# Designing a minibinder against the endoribonuclease YbeY

How can a small protein grip a surface that is oily in some places and charged in others? This site on YbeY from Rhodospirillales mixes aromatic side chains, histidines, acidic and basic groups, and exposed backbone. A binder must cover the greasy parts while giving partners to the polar groups it buries.

Target sequence: MSINLEIRHKNWINLVGDPKGLCLCAARAALKSVGVSGQNIEIGVILADNKFVQILNQKWRGKDFPTNVLAFPNQERHDDLSRLNLLGDIVIAAGVVKQEAKDQKKTISDHVAHMIVHGTLHLLGYDHISEKSAVEMELLEINALSGINIANPYFSN

Starting binder, 90 residues: LKILSKKQKKRMKKAAKELKKILKVYEKASEEEAEKLLEELGEKLKKIGTSPIVAAAAVEEVVEELGADEDELYDIMSKALAKDQKVYTF

Predicted complex (target, then binder):
Amino acid sequence: MSINLEIRHKNWINLVGDPKGLCLCAARAALKSVGVSGQNIEIGVILADNKFVQILNQKWRGKDFPTNVLAFPNQERHDDLSRLNLLGDIVIAAGVVKQEAKDQKKTISDHVAHMIVHGTLHLLGYDHISEKSAVEMELLEINALSGINIANPYFSN
Amino acid sequence: LKILSKKQKKRMKKAAKELKKILKVYEKASEEEAEKLLEELGEKLKKIGTSPIVAAAAVEEVVEELGADEDELYDIMSKALAKDQKVYTF
């Protein structure tokens, strides 16, 4: 498995000590939770500021505010000349994630890992539109994060 | 967006080239012609592997090169991609 990491906002270096290692570790955990081999899988990750995410959120979801994470699945296996599977792109807003981690009393690294797991599951075709799909997706997230020593993010105590 | 990977930068340049080709023709097109042009652009963007990130970078490239209206270019790109592009948040 490979991660094409782009750091668009320099503050990410101060927020997370090893951004590439964290993203790779979390994405691998998501693949493992669904029983998918990481062989020949590629994911794009952009660690951005709030403004960049706000622009994308407005253009693609019609929402003129930043969100924590955006996941853009690659709809087609258009690379017929390659064995490499490009799952899509994940974009994370630094300011939103930092504030949420503070509000939820978790480390920024743990919260970012959760956002990468969540985004990776979306790139694999999971959603949370129905109650059944939401429960299934949350259980996969919990299992993935447990595998990398991160507490259940849905625990309210 | 100039901090793209080598693969994303290649795709961005190809997408920007296609966007530039369609601009002049699109502005003069009837509603029916514009719809066909958007479908053709969308097919080319899919073959290139144009994600929303690559599309955003392609728009910025064309704005920088030609001084085109960024909102118009985003509208063209989003309409060309929107039929098949899913987006999710937390």
């Amino acid at each position: 498995m490979s991660i094409n990491l782009e750091i668009r906002h320099k503050n990410w270096i101060n927020l997370v000590g090893d951004p590439k290692g964290l993203c790779l570790c979390a994405a691998r955990a998501a693949l493992k939770s669904v029983g998918v081999s990481g062989q020949n899988i590629e994911i794009g990750v952009i660690l951005a500021d709030n403004k960049f995410v706000q622009i994308l959120n407005q253009k693609w979801r019609g929402k003129d505010f930043p969100t924590n994470v955006l996941a853009f699945p690659n709809q087609e296996r258009h690379d017929d000349l390659s064995r490499l599977n490009l799952l899509g792109d994940i974009v994370i807003a630094a300011g939103v994630v930092k504030q949420e981690a503070k509000d939820q009393k978790k480390t920024i690294s743990d919260h970012v890992a959760h956002m990468i797991v969540h985004g990776t599951l979306h790139l694999l075709g999971y959603d949370h539109i129905s109650e059944k799909s939401a429960v299934e997706m949350e259980l996969l997230e919990i299992n993935a994060l447990s595998g990398i020593n991160i507490a259940n993010p849905y625990f309210s105590n | 967006l100039k901090i793209l990977s080598k693969k994303q930068k290649k795709r961005m340049k190809k997408a920007a080239k296609e966007l530039k080709k369609i601009l002049k023709v699109y502005e003069k097109a009837s509603e029916e012609e514009a719809e066909k042009l958007l479908e053709e652009l969308g097919e080319k963007l899919k073959k290139i592997g144009t994600s929303p990130i690559v599309a955003a970078a392609a728009v910025e490239e064309v704005v920088e090169e030609l001084g085109a209206d960024e909102d118009e270019l985003y509208d063209i790109m989003s309409k060309a991609l929107a039929k098949d592009q899913k987006v999710y948040t937390f």

All structures here, and all verdicts on binding, come from computation rather than measurement. Each trial alters the current lead, initially the starting binder, and is compared with it. Every swap is in the binder.

## Trial 1: L to M at position 1, S to Q at position 78

Problem: Loop residue L1 rests against target R8 and F52, and helical S78 against target W60. Do these swaps favour predicted binding or disfavour it?

Solution: Neither, it seems, and they are dropped. M1 has no stable contact, while Q78 stays on W60 and adds a hydrogen bond to the backbone of target K59. Loss and gain may cancel.

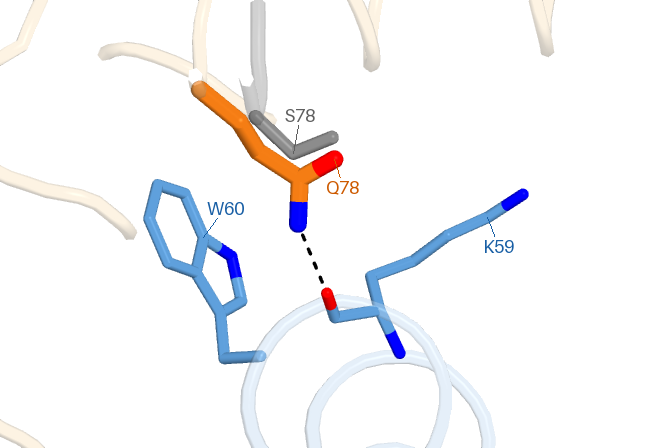
S to Q at position 78 beside target K59 and W60, with the old side chain gray, the new one orange and target residues blue. The close-ups each come from a single predicted structure, whose polar contacts are dashed; the discussion ignores those that don't recur across predictions.

## Trial 2: D to Q at position 84

Problem: D84, in the C-terminal loop, hydrogen-bonds through its backbone to target Q75. Is predicted binding worse or better with glutamine?

Solution: Worse, so D84 stays. No reliable pose emerges, leaving the cause uncertain. Aspartate may help shape the loop.

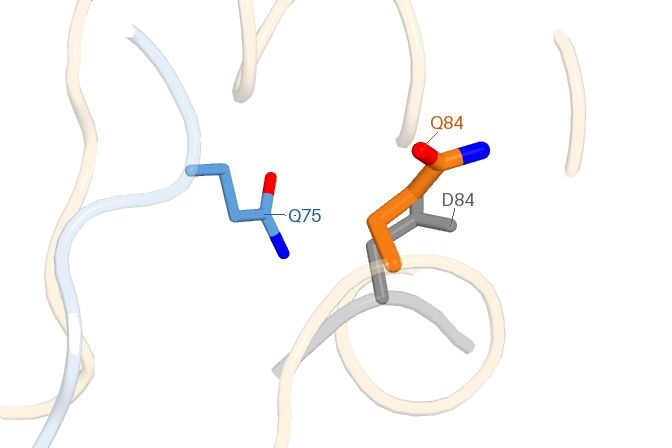
D to Q at position 84, near target Q75.

## Trial 3: D to Y at position 71

Problem: D71, in the fourth helix, grazes target K59. Rate tyrosine for predicted binding: helps, hurts, or neutral?

Solution: Hurts, and it is discarded. The complex cannot be placed with confidence, but an acid plausibly suits the nearby lysine better than a bulky ring.

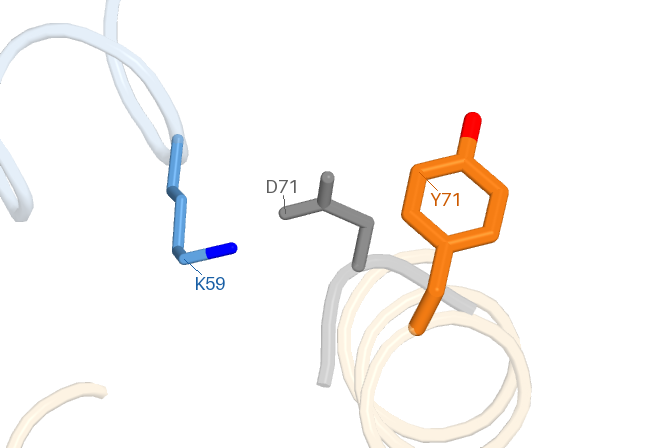
D to Y at position 71, near target K59.

## Trial 4: S to G at position 5, I to Y at position 53

Problem: Loop residue S5 touches target N4. I53, in the third helix, lies against target strand residues I46, D89 and V91. Does the pair help or hurt modelled binding?

Solution: Neither; the lead stands. G5 only brushes target L5. Y53 keeps I46 and D89, exchanges V91 for target F52, and hydrogen-bonds to target E6. This patch apparently has room for a ring.

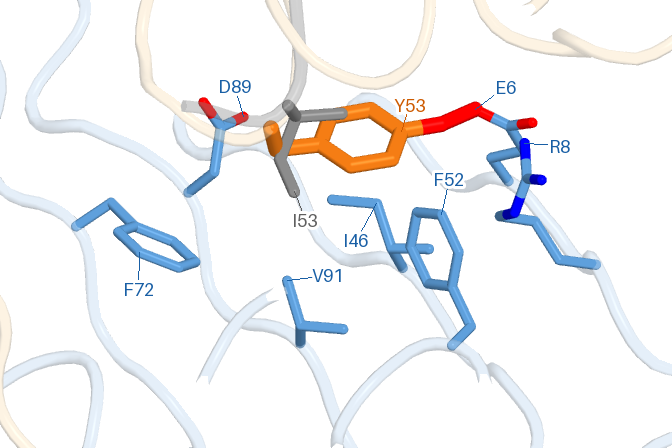
I to Y at position 53, among target E6, I46, F52, D89 and V91.

## Trial 5: V to F at position 87

Problem: V87, in the C-terminal loop, nestles against target W60, R61 and F72. Does phenylalanine favour or disfavour predicted binding?

Solution: Disfavours it, so valine remains. The model finds no dependable arrangement. A ring may be too large for the space that valine fills.

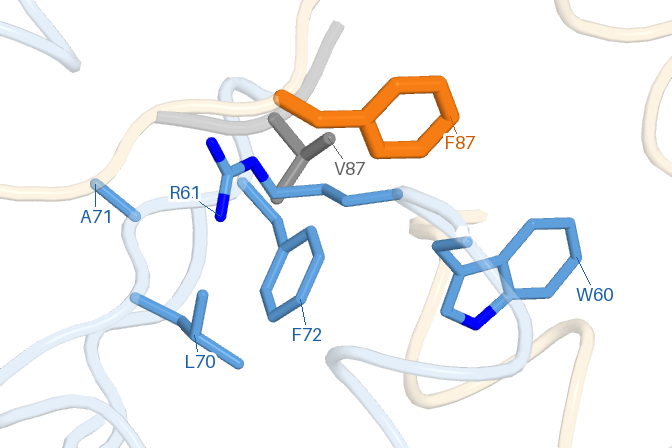
V to F at position 87, with target W60, R61 and F72.

## Trial 6: G to L at position 49

Problem: G49 sits in a loop without lasting target contact. Is computed binding worse or better with leucine?

Solution: Worse, and the swap is rejected. With the pose uncertain, contacts offer no explanation. The loop may need a backbone shape that glycine adopts more easily.

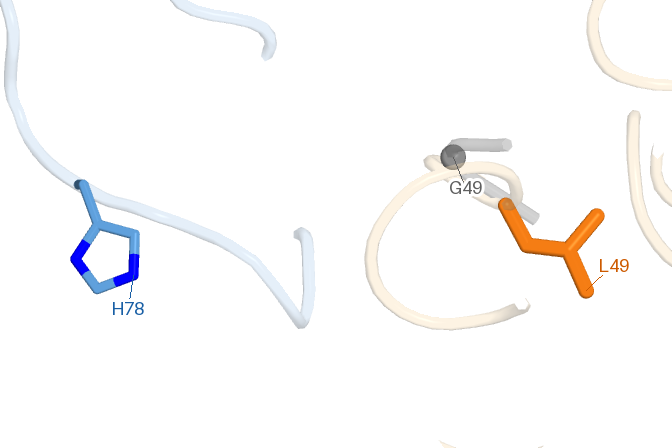
G to L at position 49, near target H78.

## Trial 7: E to A at position 70

Problem: E70, in the fourth helix, makes no consistent target contact. Rate alanine for predicted binding: helps, hurts, or neutral?

Solution: Helps greatly, and this becomes the current lead. The contacts do not explain it: A70 also stays clear of the target, while binder S5 loses target N4 and binder Q8 loses its hydrogen bond to target D89. Alanine may stabilize the helix or ease repulsion among the binder's nearby acids.

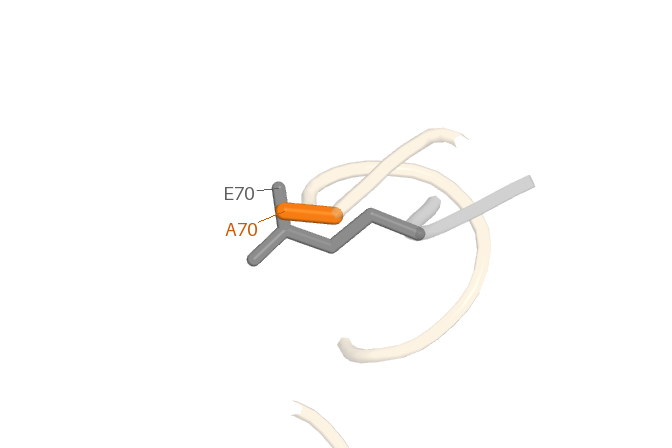
E to A at position 70, with no target residue close enough to draw.

## Trial 8: K to Y at position 2

Problem: K2, in the N-terminal loop, has no regular partner on the target. Does tyrosine help or hurt expected binding?

Solution: Hurts, so lysine stays. Y2 finds no partner either, and the reason for the decline is unclear.

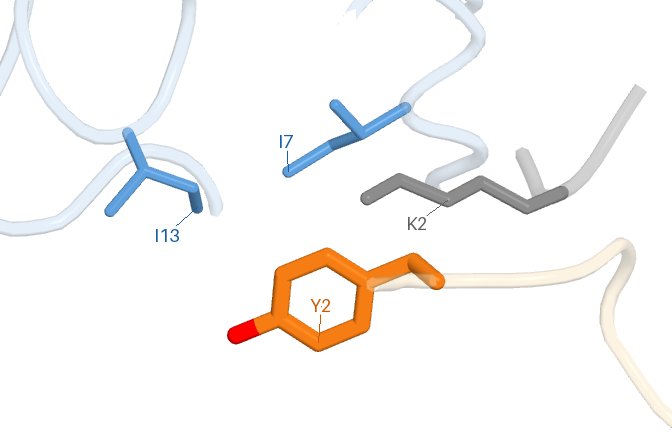
K to Y at position 2 near target I7 and I13, with the old binder overlaid on the new pose.

## Trial 9: Q to R at position 8

Problem: Q8, in the first helix, now only skims target L86. Does arginine favour or disfavour predicted binding?

Solution: Favours it, and the swap joins the current lead. Binder R8 forms a salt bridge with target D89. Its reach and positive charge probably suit that carboxylate better than neutral glutamine does.

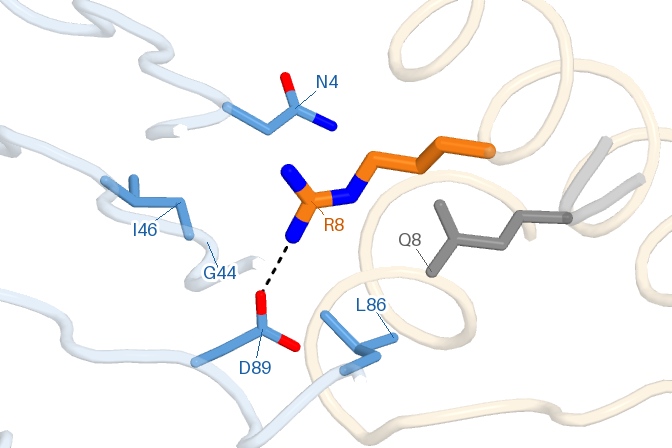
Q to R at position 8, with target N4, I46, L86 and D89.

## Trial 10: Y to Q at position 74, S to Q at position 78

Problem: Along the fourth helix, Y74 covers target I55 and K59, and S78 meets target K59 and W60. Is modelled binding worse or better with both as glutamine?

Solution: Much worse; neither is kept. Q78 keeps W60 and bonds to the K59 backbone, but Q74 scarcely reaches K59. The salt bridges from binder D71 to K59 and from binder E60 to target R8 disappear. Since Q78 was tolerated in trial 1, losing the ring's nonpolar surface is the likelier cause, though neither swap is tested alone.

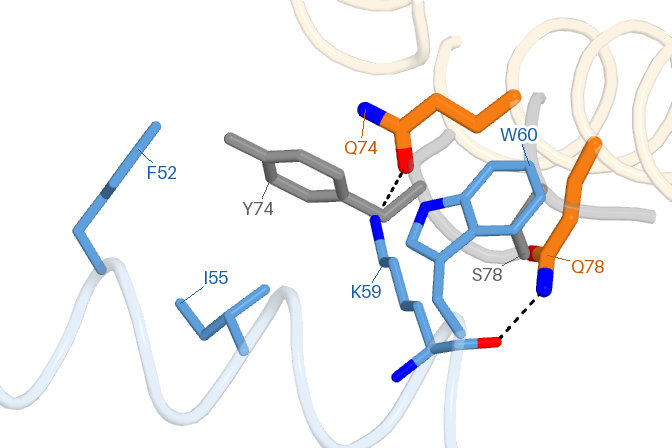
Y to Q at position 74 and S to Q at position 78, facing target I55, K59 and W60.

## Trial 11: M to Y at position 77

Problem: M77, in the fourth helix, lightly touches target W60. Rate tyrosine for computed binding: helps, hurts, or neutral?

Solution: Hurts badly, so methionine remains. Y77 holds no target contact, binder S78 leaves target K59, and binder L81 leaves W60. The rigid ring may disturb how this helix sits.

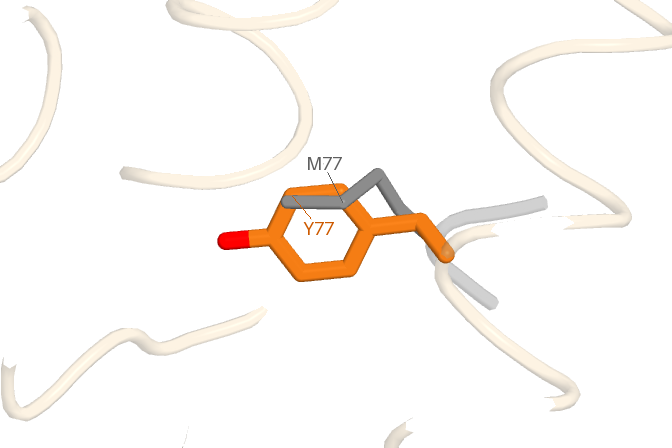
M to Y at position 77, with no target residue within drawing range.

## Trial 12: Y to V at position 88

Problem: Y88, in the C-terminal loop, forms a backbone-to-backbone hydrogen bond with target A71 and leans on target P73 and H122. Does valine help or hurt predicted binding?

Solution: Hurts, and it is set aside. V88 retains the bond and touches A71 and H122, but misses P73. Binder Q85 also loses its hydrogen bond to the P73 backbone. Valine is probably too short to span the proline and histidine.

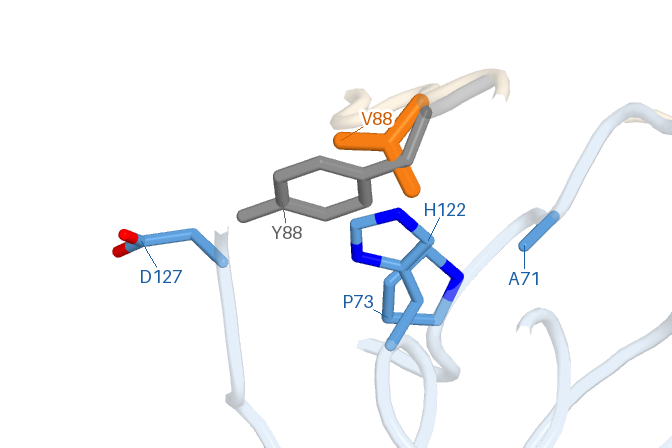
Y to V at position 88, with target A71, P73 and H122.

## Trial 13: Y to F at position 88

Problem: The same tyrosine, against target A71, P73 and H122, loses only its hydroxyl. Does this favour or disfavour predicted binding?

Solution: Neither, it seems; Y88 stays. F88 preserves the same contacts. Together with the valine result, this suggests that the ring matters and the hydroxyl is dispensable.

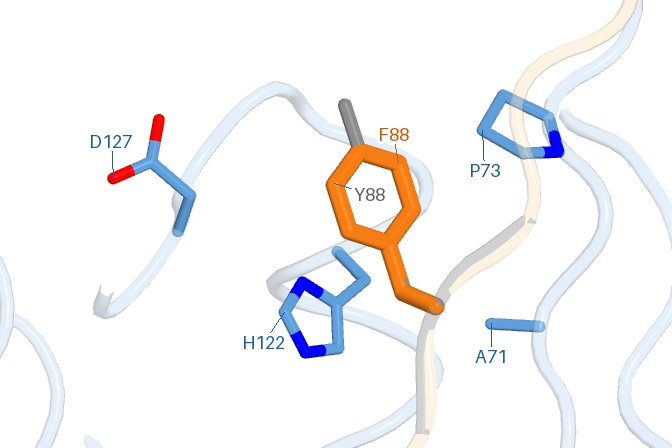
Y to F at position 88, beside target A71, P73 and H122.

## Trial 14: R to K at position 8, K to M at position 86

Problem: Binder R8 pairs with target D89, and loop residue K86 lies on target P73. Is expected binding worse or better with these swaps?

Solution: Far worse, and both are dropped. K8 forms salt bridges with target E6 and D89, yet M86 only grazes target A71, F72 and P73. Binder A56, E60 and Y74 lose target F52, R8 and I55, respectively. These losses may outweigh the new charge pairing, but the blame cannot be assigned to either swap.

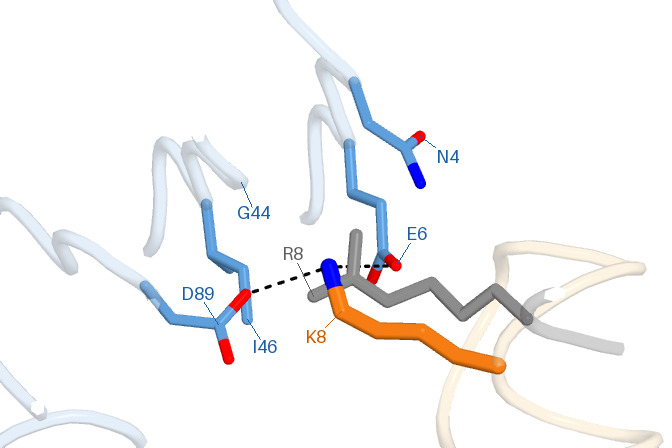
R to K at position 8, near target E6 and D89.

## Trial 15: E to D at position 31

Problem: E31, in the second helix, does not engage the target. Rate aspartate for modelled binding: helps, hurts, or neutral?

Solution: Neutral, so the lead is unchanged. D31 keeps the charge and likewise lacks a target partner. A new hydrogen bond from binder Q85 to target Q75 brings no evident benefit.

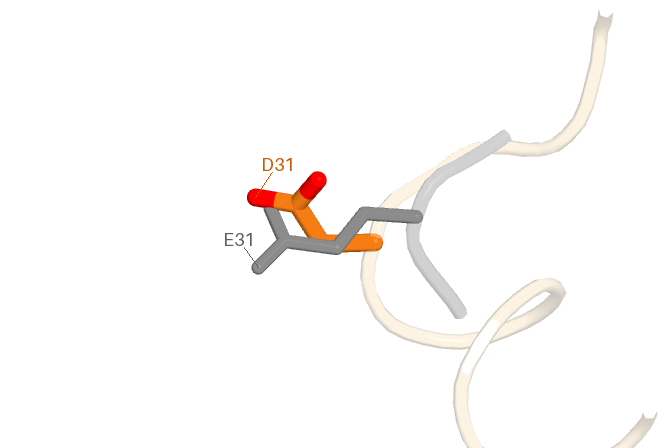
E to D at position 31, with no target residue near enough to show.

## Trial 16: R to F at position 8, Y to L at position 74

Problem: Binder R8 bridges to target D89, while Y74 rests on target I55 and K59. Does the pair help or hurt predicted binding?

Solution: Neither, and it is not adopted. F8 lies against target E6 and I46, and L74 barely reaches I55 and K59. Binder S5 gains a backbone hydrogen bond with target L5, and binder K7 a salt bridge with target E42. These N-terminal contacts may offset the lost D89 bridge and the looser fourth helix.

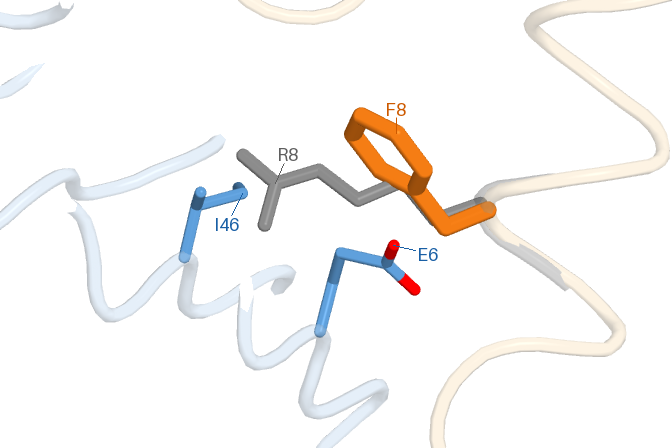
R to F at position 8 near target E6 and I46, with the old binder overlaid on the new pose.

## Trial 17: I to H at position 3, R to K at position 11

Problem: Neither loop residue I3 nor helical R11 holds a target contact. Do these swaps favour or disfavour computed binding?

Solution: They favour it, and both enter the current lead. H3 lies against target E6 and hydrogen-bonds to it through side chain and backbone, and binder K2 adds a backbone bond to E6. K11 remains unengaged. Polar histidine plausibly anchors the tail to this acidic strand residue, although its effect is not isolated.

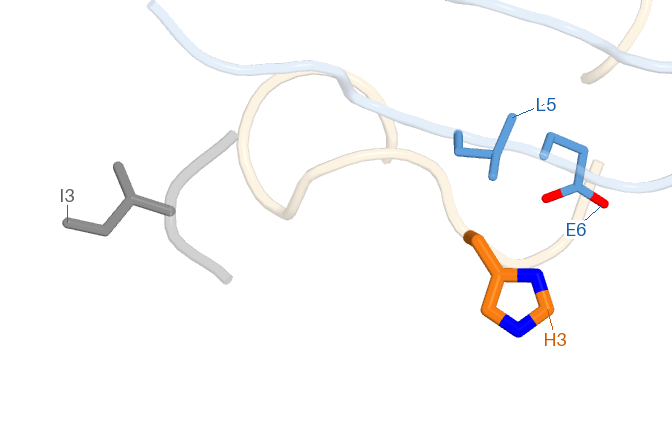
I to H at position 3 near target L5 and E6, with the old binder overlaid on the new pose.

## Trial 18: P to I at position 52, M to I at position 77

Problem: P52, in the third helix, sits against target W60 and F72, while M77 brushes W60. Is predicted binding worse or better with both as isoleucine?

Solution: Much worse; neither is retained. I52 keeps both aromatic partners and adds a backbone hydrogen bond to target D89, but I77 has no stable contact and binder H3 loses target E6. Removing proline's rigidity or methionine's flexibility could shift the binder, and this trial cannot separate the two.

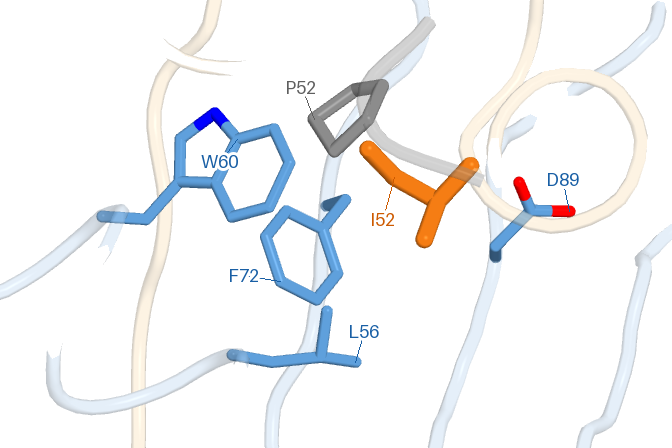
P to I at position 52, with target L56, W60, F72 and D89.

## The resulting design

The best design comes from trial 17. It carries I to H at position 3, Q to R at position 8, R to K at position 11 and E to A at position 70. Its interface is modelled with confidence, and its predicted binding is far better than the starting binder's.

Final binder: LKHLSKKRKKKMKKAAKELKKILKVYEKASEEEAEKLLEELGEKLKKIGTSPIVAAAAVEEVVEELGADADELYDIMSKALAKDQKVYTF

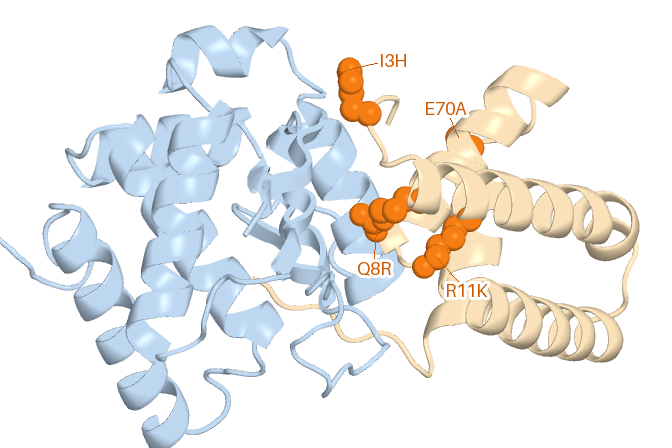
The whole final complex, with the target pale blue, the binder pale orange and side chains that differ from the start as orange spheres.

## What this target wants

The predictions favour a C-terminal loop fitted closely to the target. That means compact V87 against target W60 and F72, and an aromatic ring at binder position 88 across target P73 and H122. Binder T89 and F90, never varied, supply hydrogen bonds and packing around the target's histidines.

Binder P52, I53 and L81 cover further nonpolar surface, as does Y74, where a hydrophobic side chain appears preferable. Around this core, the models favour complementary polar groups: binder D71 near target K59, arginine at binder position 8 for target D89, and probably H3 for target E6. Alanine at binder position 70 gives a large predicted gain without steady target contact.

The predictions argue against tyrosine at binder positions 2, 71 and 77, leucine at 49, glutamine at 84, phenylalanine at 87 and valine at 88. They also caution against judging a swap by its own new contacts, since several variants gain a bond while losing their hold elsewhere.